The target was a DUF5689 domain-containing protein from Cesiribacter andamanensis, or possibly one domain of it, and the binder was an antibody Fv.

Target sequence: MRLLYILLLFVGLACEENAMELPPLQATGQLQPLEASYFMYGTHVLNGENGELLYALQSTSLNLDTYIGKSVRISGTRISGYPVEGGPVYLEVTQVEMLNR

Starting Fv: VH: QVQLKQSGPGLVQPSQSLSITCTVSGFSLDYYGVHWVRQSPGKGLEWLGVIWRDGETDYNTPFTSRLSINKDNSKSQVFFKMNSLQSNDTAIYYCARFRFTRQRTEAYWGQGTLVTVSA VL: DILLTQSPVILSVSPGERVSFSCRASQSIDGFLHWYQQRTNGSPRLLIKYASQSMDGIPSRFSGSGSGTDFTLSINSVESEDIADYYCQQVLGLPFTFGAGTKLELK

Here is the predicted structure of the unmutated complex.
């Protein structure tokens, strides 16, 4: 861990003059509300086919409550500073497509 | 709109069982858990347990041997059962829906059920 | 379990006075504390989330502050409809725990 941190710092000095935009991400799963949990970020989650937690979600442009319980493909951007608290990658969702399954 | 409505007996004899039904509307038990909290003169507000959307339960340690929470999602009902009541179990019992994250904080409470355990 | 100690037990005030409610946790809970109002015969009403953030529709006279172990709810000018019991709740983890409450009453 310390060696990886030192290497990232060394490489970062060569490349880190820019504020990097995180790339868009697409994922599929079942969209569910986020309730009380061991991590304290997001409004919803994306679960995989076996119920496994894939992502914490929020959206400033969409009402994710309308997709509760639906199988979806989402598009969004990773929110910087996450994961923390042992939680998942955190996404700002910009598009939701319902899947016919 | 989210509502939780409670029914059940108000007077219970010692060593008998308490049963309360919480009927929910404005949300589905397929996606949301329901918590139970009581309020007594002796211990104030006391969290008792929760049934999660998948049907798993967590109970507060003092109640694990006598508390059972079940549900029927098709009827939008949660069933609270506590056995072996004593006089110090006299309290107002609430069902509630909680969401506690920084981006979404919600607390919806039922109207409460006053339960009196007779001497 | 995380113990929450509220003080004082009773606050007696006249309309227009400023009041403060104290809640002290037995260990650090960062900002994971909620404040509730409960009127006679009512269910608890969430006022302040995460120590300092007002819920939608809560009058601006209510505010919260603190972090770690020491938390304060304040009303800067009490109105008659504010007469109620006030509770703090820690939400760091299960079991959720509550303070014993502070009763606000009118002189």
């Amino acid at each position: 861990m310390r060696l990886l941190y030192i290497l990232l710092l060394f490489v970062g000095l060569a490349c880190e003059e820019n504020a990097m935009e995180l790339p868009p991400l697409q994922a599929t799963g079942q969209l569910q509300p986020l309730e009380a949990s061991y991590f304290m970020y997001g409004t919803h989650v994306l679960n995989g086919e076996n119920g496994e937690l894939l992502y914490a979600l929020q959206s400033t442009s969409l009402n994710l409550d309308t997709y509760i319980g639906k199988s979806v493909r989402i598009s969004g951007t990773r929110i910087s500073g996450y994961p923390v608290e042992g939680g998942p990658v955190y996404l700002e969702v910009t598009q939701v497509e319902m899947l016919n399954r | 709109q989210v509502q939780l409505k409670q029914s059940g007996p108000g007077l219970v004899q010692p060593s008998q069982s308490l049963s309360i039904t919480c009927t929910v509307s404005g949300f589905s038990l397929d996606y949301y858990g329901v918590h139970w909290v009581r309020q007594s003169p002796g211990k104030g507000l006391e969290w008792l347990g929760v049934i999660w959307r998948d049907g798993e339960t967590d109970y507060n340690t003092p109640f694990t041997s006598r508390l059972s929470i079940n549900k029927d999602n098709s009827k939008s009902q949660v069933f609270f059962k506590m056995n072996s009541l004593q006089s110090n179990d006299t309290a107002i019992y609430y069902c509630a829906r909680f969401r506690f994250t920084r981006q979404r904080t919600e607390a919806y409470w039922g109207q409460g059920t006053l339960v009196t355990v007779s001497a | 379990d995380i113990l929450l100690t509220q003080s004082p037990v009773i606050l007696s005030v006249s309309p227009g006075e400023r009041v403060s409610f104290s809640c002290r946790a037995s260990q650090s809970i960062d900002g994971f504390l909620h404040w509730y109002q409960q009127r006679t015969n009512g269910s608890p009403r969430l006022l302040i989330k995460y120590a300092s953030q007002s819920m939608d529709g809560i009058p601006s006279r209510f505010s919260g502050s603190g972090s770690g172990t020491d938390f304060t709810l304040s009303i800067n000018s009490v109105e008659s409809e504010d007469i109620a019991d006030y509770y703090c709740q820690q939400v760091l983890g299960l079991p959720f725990t509550f303070g014993a409450g502070t009763k606000l009453e009118l002189k």

The site was mostly strand and loop, centred on target residues Gln32 to Ala36 and Met40 to Thr43, with Asp65, Ile68 and Gly69 alongside. Binder residues carry a VH or VL label here, all others belong to the target, and numbering is sequential along each chain. All structures and binding effects were computed, not measured. Each mutant was made from, and compared with, the best design so far, called the reference.

## Mutant 1: VH Trp52Arg

VH Trp52, in CDR-H2, only grazed Glu35 and Ala36. With VH Trp52Arg, predicted binding went up sharply, and this became the reference. The arginine lay against Glu35, and neighbouring VH Arg53 gained a backbone hydrogen bond to that glutamate. A flexible, positive side chain probably suited the carboxylate better than a bulky indole.

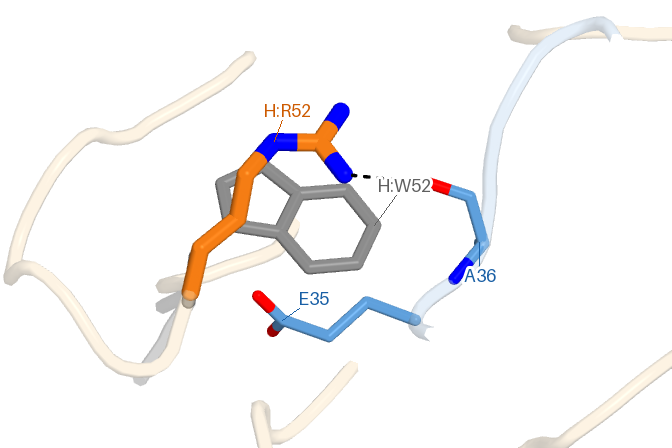
VH Trp52Arg is shown by Glu35 and Ala36, with the old side chain gray, the new one orange and target residues blue. In every panel, a dashed line is a polar contact in that particular model; the discussion ignores those that don't recur across predictions.

## Mutant 2: VH Tyr31Asn, VH Arg53Lys

VH Tyr31, in CDR-H1, rested on Pro33, Ile68 and Gly69. VH Arg53 touched Gln32, hydrogen-bonded to the Pro33 backbone and formed a salt bridge with Glu35. With both replaced, modelled affinity fell steeply. The asparagine hydrogen-bonded to Gln32 but lost Gly69, while the lysine kept only Gln32. Positive charge alone apparently could not reproduce arginine's contacts, though either replacement may have contributed to the fall.

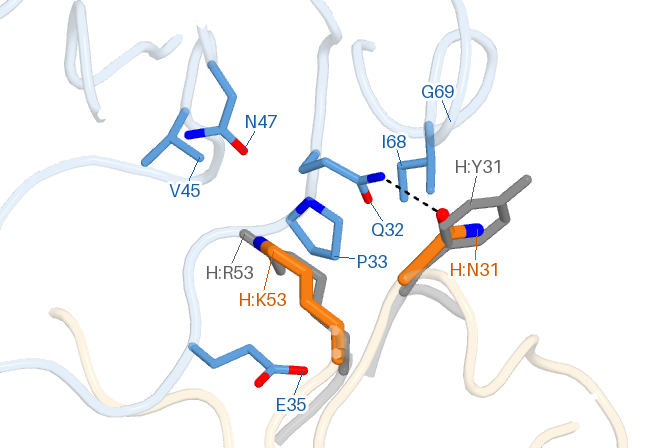
VH Tyr31Asn and VH Arg53Lys are shown with Gln32, Pro33, Glu35 and Ile68.

## Mutant 3: VH Asp30Asn, VH Thr101Ser

VH Asp30 had no lasting target contact, whereas VH Thr101, in CDR-H3, touched Leu34, Met40 and Tyr41 and hydrogen-bonded to the Gly42 backbone. Set against the reference, this mutant was superior in predicted binding, and both replacements were kept. The serine gave up only Leu34, and the asparagine stayed clear of the target. These contacts did not explain the gain or show which replacement produced it.

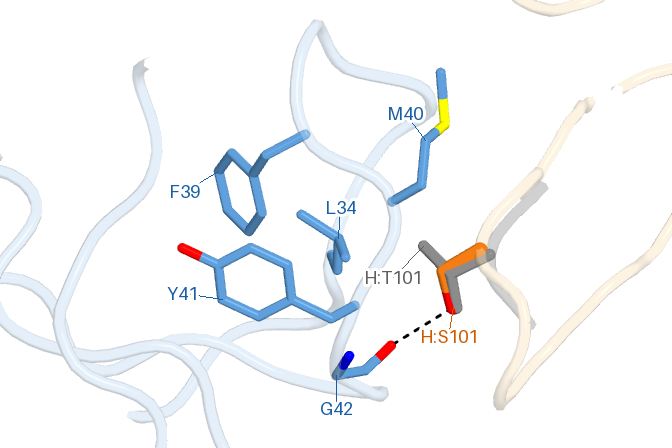
VH Thr101Ser is shown with Leu34, Met40, Tyr41 and Gly42.

## Mutant 4: VH Tyr31His, VH Arg102Met

VH Tyr31 still covered Pro33, Ile68 and Gly69, and VH Arg102 shared a main-chain hydrogen bond with Met40. After these replacements, computed binding stayed put, and neither was kept. The histidine traded Gly69 for a hydrogen bond to Gln32. The methionine preserved the bond to Met40, as one would expect of a contact between backbones.

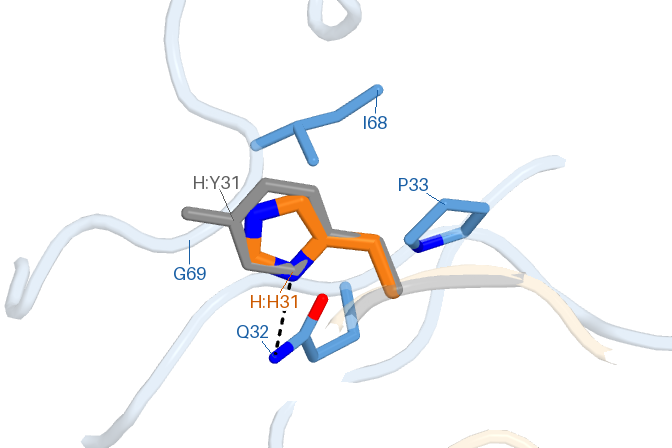
VH Tyr31His is shown with Gln32, Pro33, Ile68 and Gly69.

## Mutant 5: VH Tyr31His, VH Arg53Asn

The same histidine replacement over Pro33 was paired with VH Arg53Asn, at the arginine spanning Gln32, Pro33 and Glu35. Predicted affinity fell. The histidine kept the tyrosine's partners and added Gln32, but the asparagine held nothing consistently. Losing the arginine's network was the likely cause, despite new contacts from VH Phe98 and VL Phe96 to Ala36.

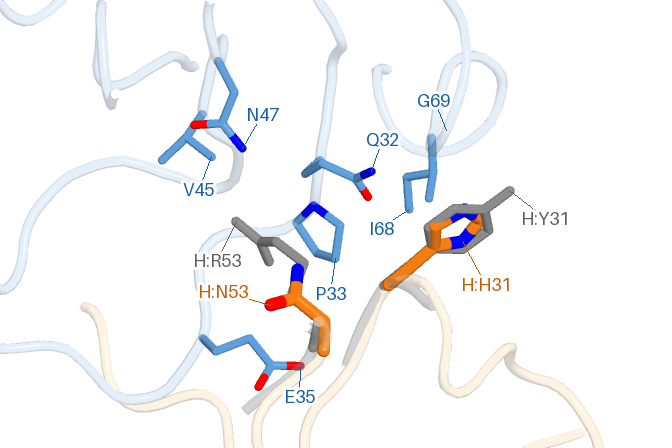
VH Tyr31His and VH Arg53Asn are shown with Gln32, Pro33, Glu35 and Ile68.

## Mutant 6: VH Arg99Gln, VH Arg104Tyr

In CDR-H3, VH Arg99 hydrogen-bonded to the Thr43 backbone, while VH Arg104 leaned on Thr43 and formed a salt bridge with Asp65. Compared with the reference, the mutant's modelled binding was inferior. The glutamine bonded to the Leu34 backbone instead, and the tyrosine merely brushed Thr43. A looser hold on Thr43 or the loss of positive charge may have been responsible, but the two replacements were not separated.

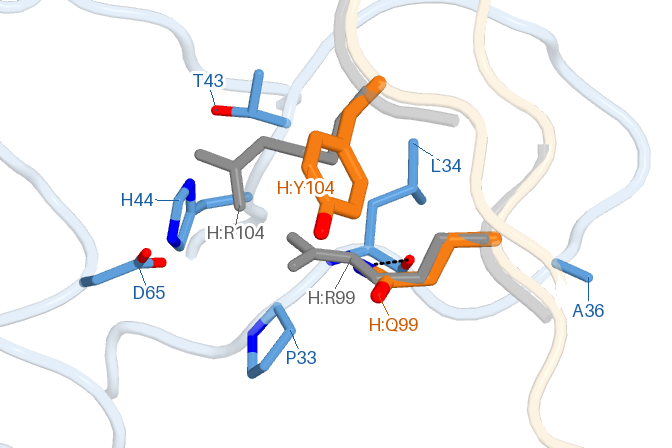
VH Arg99Gln and VH Arg104Tyr are shown with Leu34, Thr43 and Asp65.

## Mutant 7: VH Arg53Tyr, VH Arg102Leu

VH Arg53 engaged Gln32, Pro33 and Glu35, and VH Arg102 the Met40 backbone. With tyrosine and leucine in their places, predicted binding went down a long way. The leucine retained the backbone bond, but the tyrosine left the arginine's partners for a hydrogen bond to Asn47. That made VH position 53 the likelier source of the loss.

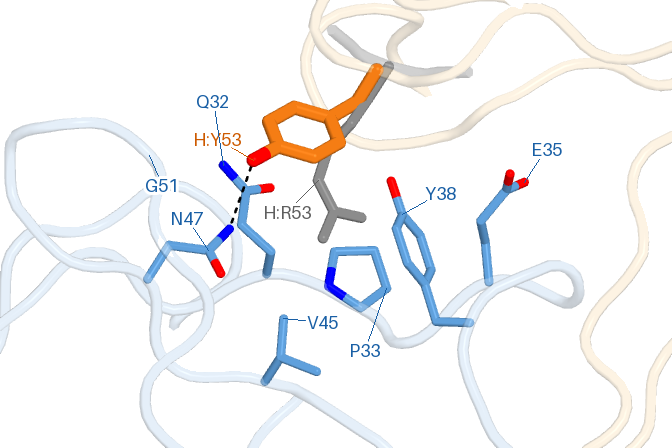
VH Arg53Tyr is shown with Gln32, Pro33, Glu35 and Asn47.

## Mutant 8: VH Tyr31His

This time VH Tyr31His came alone, replacing the ring that lay across Pro33, Ile68 and Gly69. Computed affinity stayed where it was, and the reference stood. The histidine again hydrogen-bonded to Gln32 and let go of Gly69, so a polar gain plausibly balanced a small loss of packing.

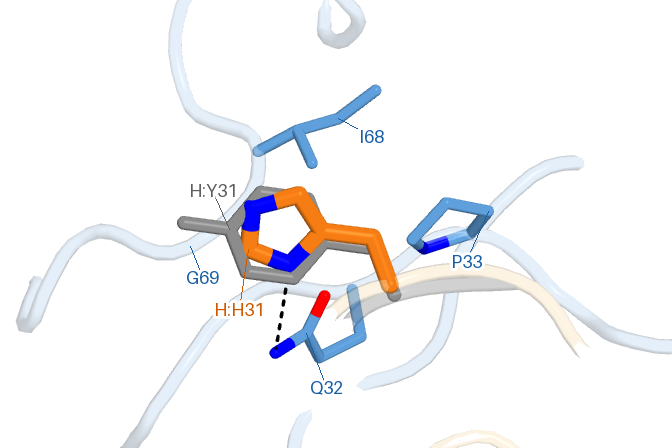
VH Tyr31His is shown beside Gln32, Pro33, Ile68 and Gly69.

## Mutant 9: VH Tyr31His, VL Phe32Val

VH Tyr31His, at the Pro33 and Ile68 patch, was now joined by VL Phe32Val in CDR-L1, where the phenylalanine sat against Met40. Against the reference, predicted binding proved superior, and both replacements were carried forward. The histidine bonded to Gln32, and the valine still reached Met40. Since the histidine alone had been neutral, the valine appeared to make the difference, at least in this pairing. A smaller hydrophobic group may have fitted Met40 more comfortably, though the contacts did not show why.

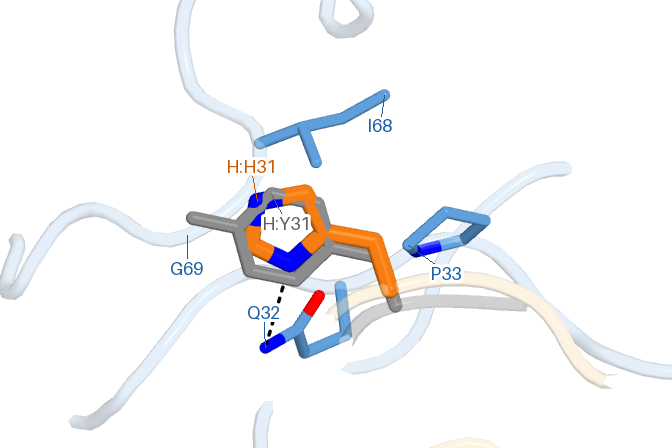
VH Tyr31His is shown among Gln32, Pro33, Ile68 and Gly69.

## Mutant 10: VL Phe96Leu

VL Phe96, in CDR-L3, rested against Ala36. With VL Phe96Leu, modelled binding stayed put, and the phenylalanine was retained. The leucine made no persistent contact, suggesting that this touch on Ala36 contributed little.

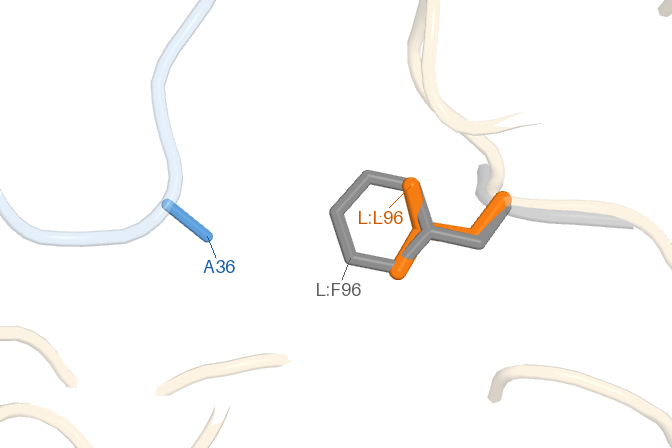
VL Phe96Leu is shown with Ala36.

## Mutant 11: VH Arg52Trp, VH Arg53Glu

VH Arg52 and VH Arg53 both contacted Glu35, the latter through a salt bridge. With the first returned to tryptophan and the second made glutamate, predicted affinity fell drastically. The Fv could not be placed reliably on the target, so no new contacts could be read. Removing both positive charges and bringing an acid towards Glu35 was a plausible cause.

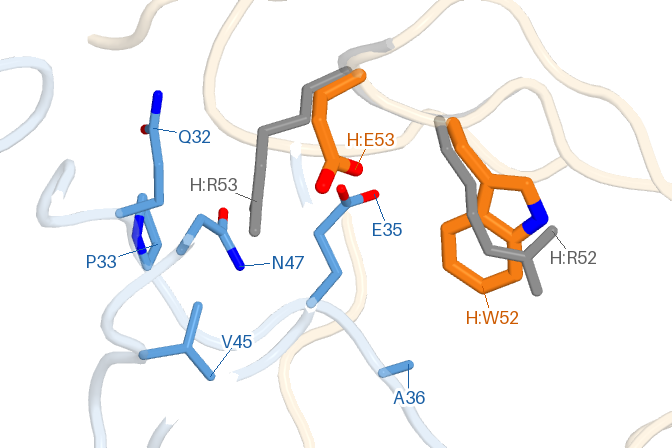
VH Arg52Trp and VH Arg53Glu are laid onto the earlier design's pose, near Gln32, Pro33, Glu35 and Ala36.

## Mutant 12: VH Arg104Lys

VH Arg104 lay along Thr43 and paired with Asp65. The lysine mutant was indistinguishable from the reference in computed binding and was not adopted. It kept the Thr43 contact without the salt bridge, so that bridge seemed dispensable and was unlikely by itself to explain mutant 6.

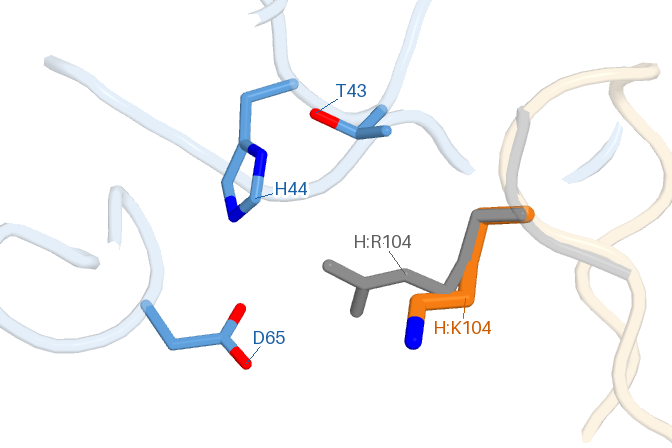
VH Arg104Lys is shown with Thr43, His44 and Asp65.

## Mutant 13: VH Phe98Val, VL Leu92Ile

VH Phe98 only skimmed Ala36, as VL Leu92 did Met40. With valine and isoleucine there, predicted binding held level, and the reference was unchanged. The new side chains made equally faint contact, so probably little was at stake at either position.

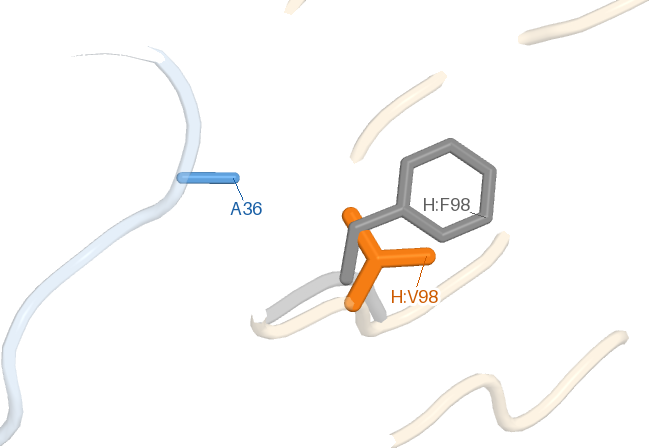
VH Phe98Val is shown with Ala36.

## Mutant 14: VH His31Glu, VH Arg53Gly

VH His31 hydrogen-bonded to Gln32 and touched Pro33 and Ile68, while VH Arg53 spanned Gln32, Pro33 and Glu35. With these replacements, modelled affinity fell heavily. The glutamate kept only Ile68, and the glycine scarcely reached Glu35. The size of the loss may have reflected both positions releasing Gln32 and Pro33 together.

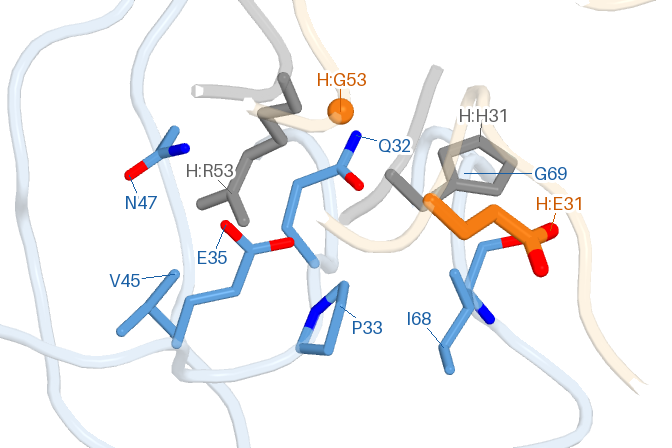
VH His31Glu and VH Arg53Gly are shown with Gln32, Pro33, Glu35 and Ile68.

## Mutant 15: VH Arg53Glu, VH Ser101Thr

VH Arg53 was paired with Glu35, and VH Ser101 contacted Met40, Tyr41 and Gly42. Beside the reference, this mutant's predicted binding was far inferior. The threonine regained Leu34, but the glutamate put a negative charge next to Glu35. Hydrogen bonds from VH His31 to Gln32 and from VH Gln103 to Tyr90 also disappeared. Repulsion seemed the main cause, although the threonine could have added to the cost.

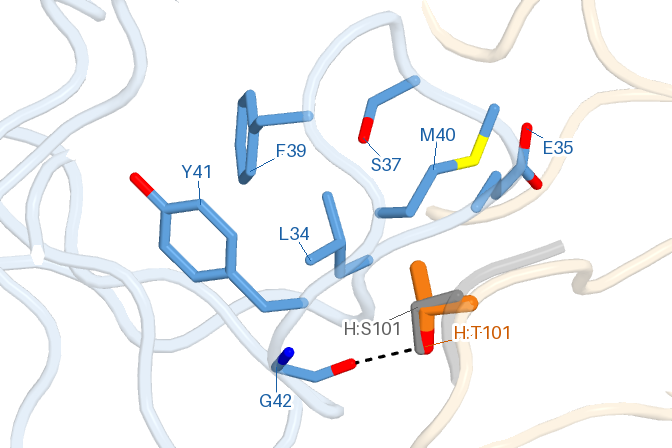
VH Ser101Thr is shown with Leu34, Met40, Tyr41 and Gly42.

## Mutant 16: VH Arg53Gln

Here VH Arg53, with its contacts to Gln32, Pro33 and Glu35, was replaced alone. With glutamine, computed binding went down. Only a glancing contact with Glu35 remained. This isolated the arginine's contribution and suggested that a shorter, neutral amide could not stand in for the guanidinium.

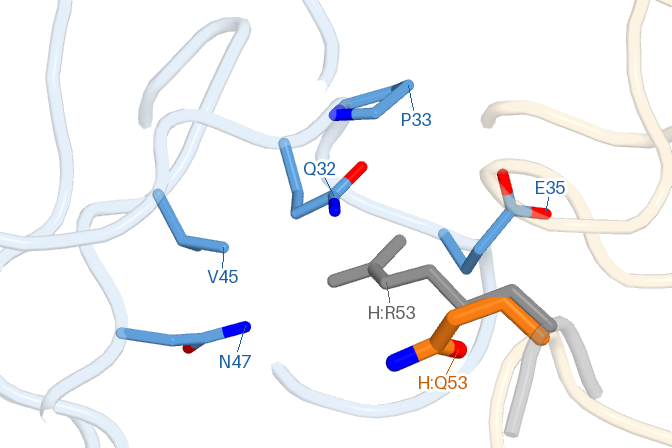
VH Arg53Gln is shown with Gln32, Pro33 and Glu35.

## Mutant 17: VH Phe98Met

VH Phe98 was at the fringe of the interface, just reaching Ala36. With VH Phe98Met, predicted affinity stayed where it was, and the replacement was not kept. The methionine was just as peripheral, consistent with a position that tolerated different hydrophobic side chains.

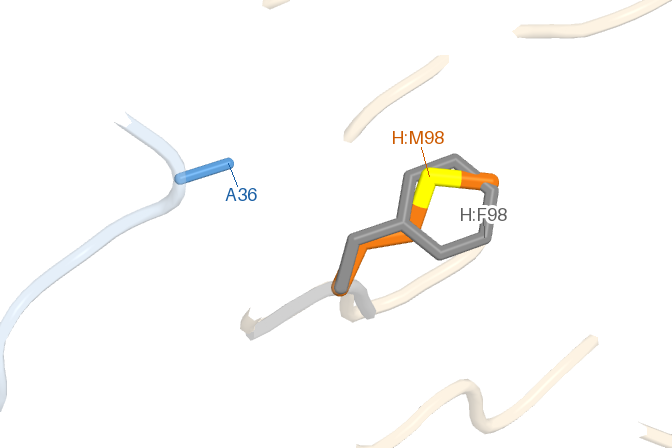
VH Phe98Met is shown with Ala36.

## The resulting design and the target's preferences

The best design was mutant 9, carrying VH Asp30Asn, VH Tyr31His, VH Trp52Arg, VH Thr101Ser and VL Phe32Val. It was predicted to bind far better than the starting Fv, with a confidently modelled interface.

Final Fv: VH: QVQLKQSGPGLVQPSQSLSITCTVSGFSLNHYGVHWVRQSPGKGLEWLGVIRRDGETDYNTPFTSRLSINKDNSKSQVFFKMNSLQSNDTAIYYCARFRFSRQRTEAYWGQGTLVTVSA VL: DILLTQSPVILSVSPGERVSFSCRASQSIDGVLHWYQQRTNGSPRLLIKYASQSMDGIPSRFSGSGSGTDFTLSINSVESEDIADYYCQQVLGLPFTFGAGTKLELK

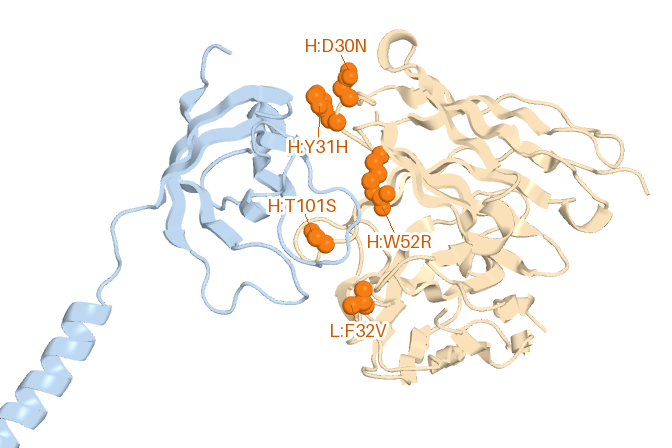
The whole final complex is shown with the target pale blue, the binder pale orange and side chains that differ from the start as orange spheres.

Above all, the predictions favored arginines at VH positions 52 and 53, around Glu35. The first brought the one large gain. The second combined a salt bridge with a hydrogen bond to the Pro33 backbone, and every mutant lacking it fared worse, even the one with lysine. Nearby, VH position 31 accepted either a tyrosine or a histidine ring over Pro33 and Ile68.

Along Met40 to Thr43, the favored design held the target's backbone through VH Arg99, VH Ser101, VH Arg102 and VH Gln103. Serine at VH position 101 was favored only as tested, together with VH Asn30. VH position 102 bonded through its main chain and tolerated methionine, while VH position 104 accepted either arginine or lysine. Against Met40, valine was preferred to phenylalanine at VL position 32, alongside VH His31.

The predictions argued against neutral or acidic side chains at VH position 53, tryptophan at VH position 52, and removing VH Arg99 and VH Arg104 together. Hydrophobic exchanges at VH position 98 and VL positions 92 and 96 were tolerated but offered no predicted gain.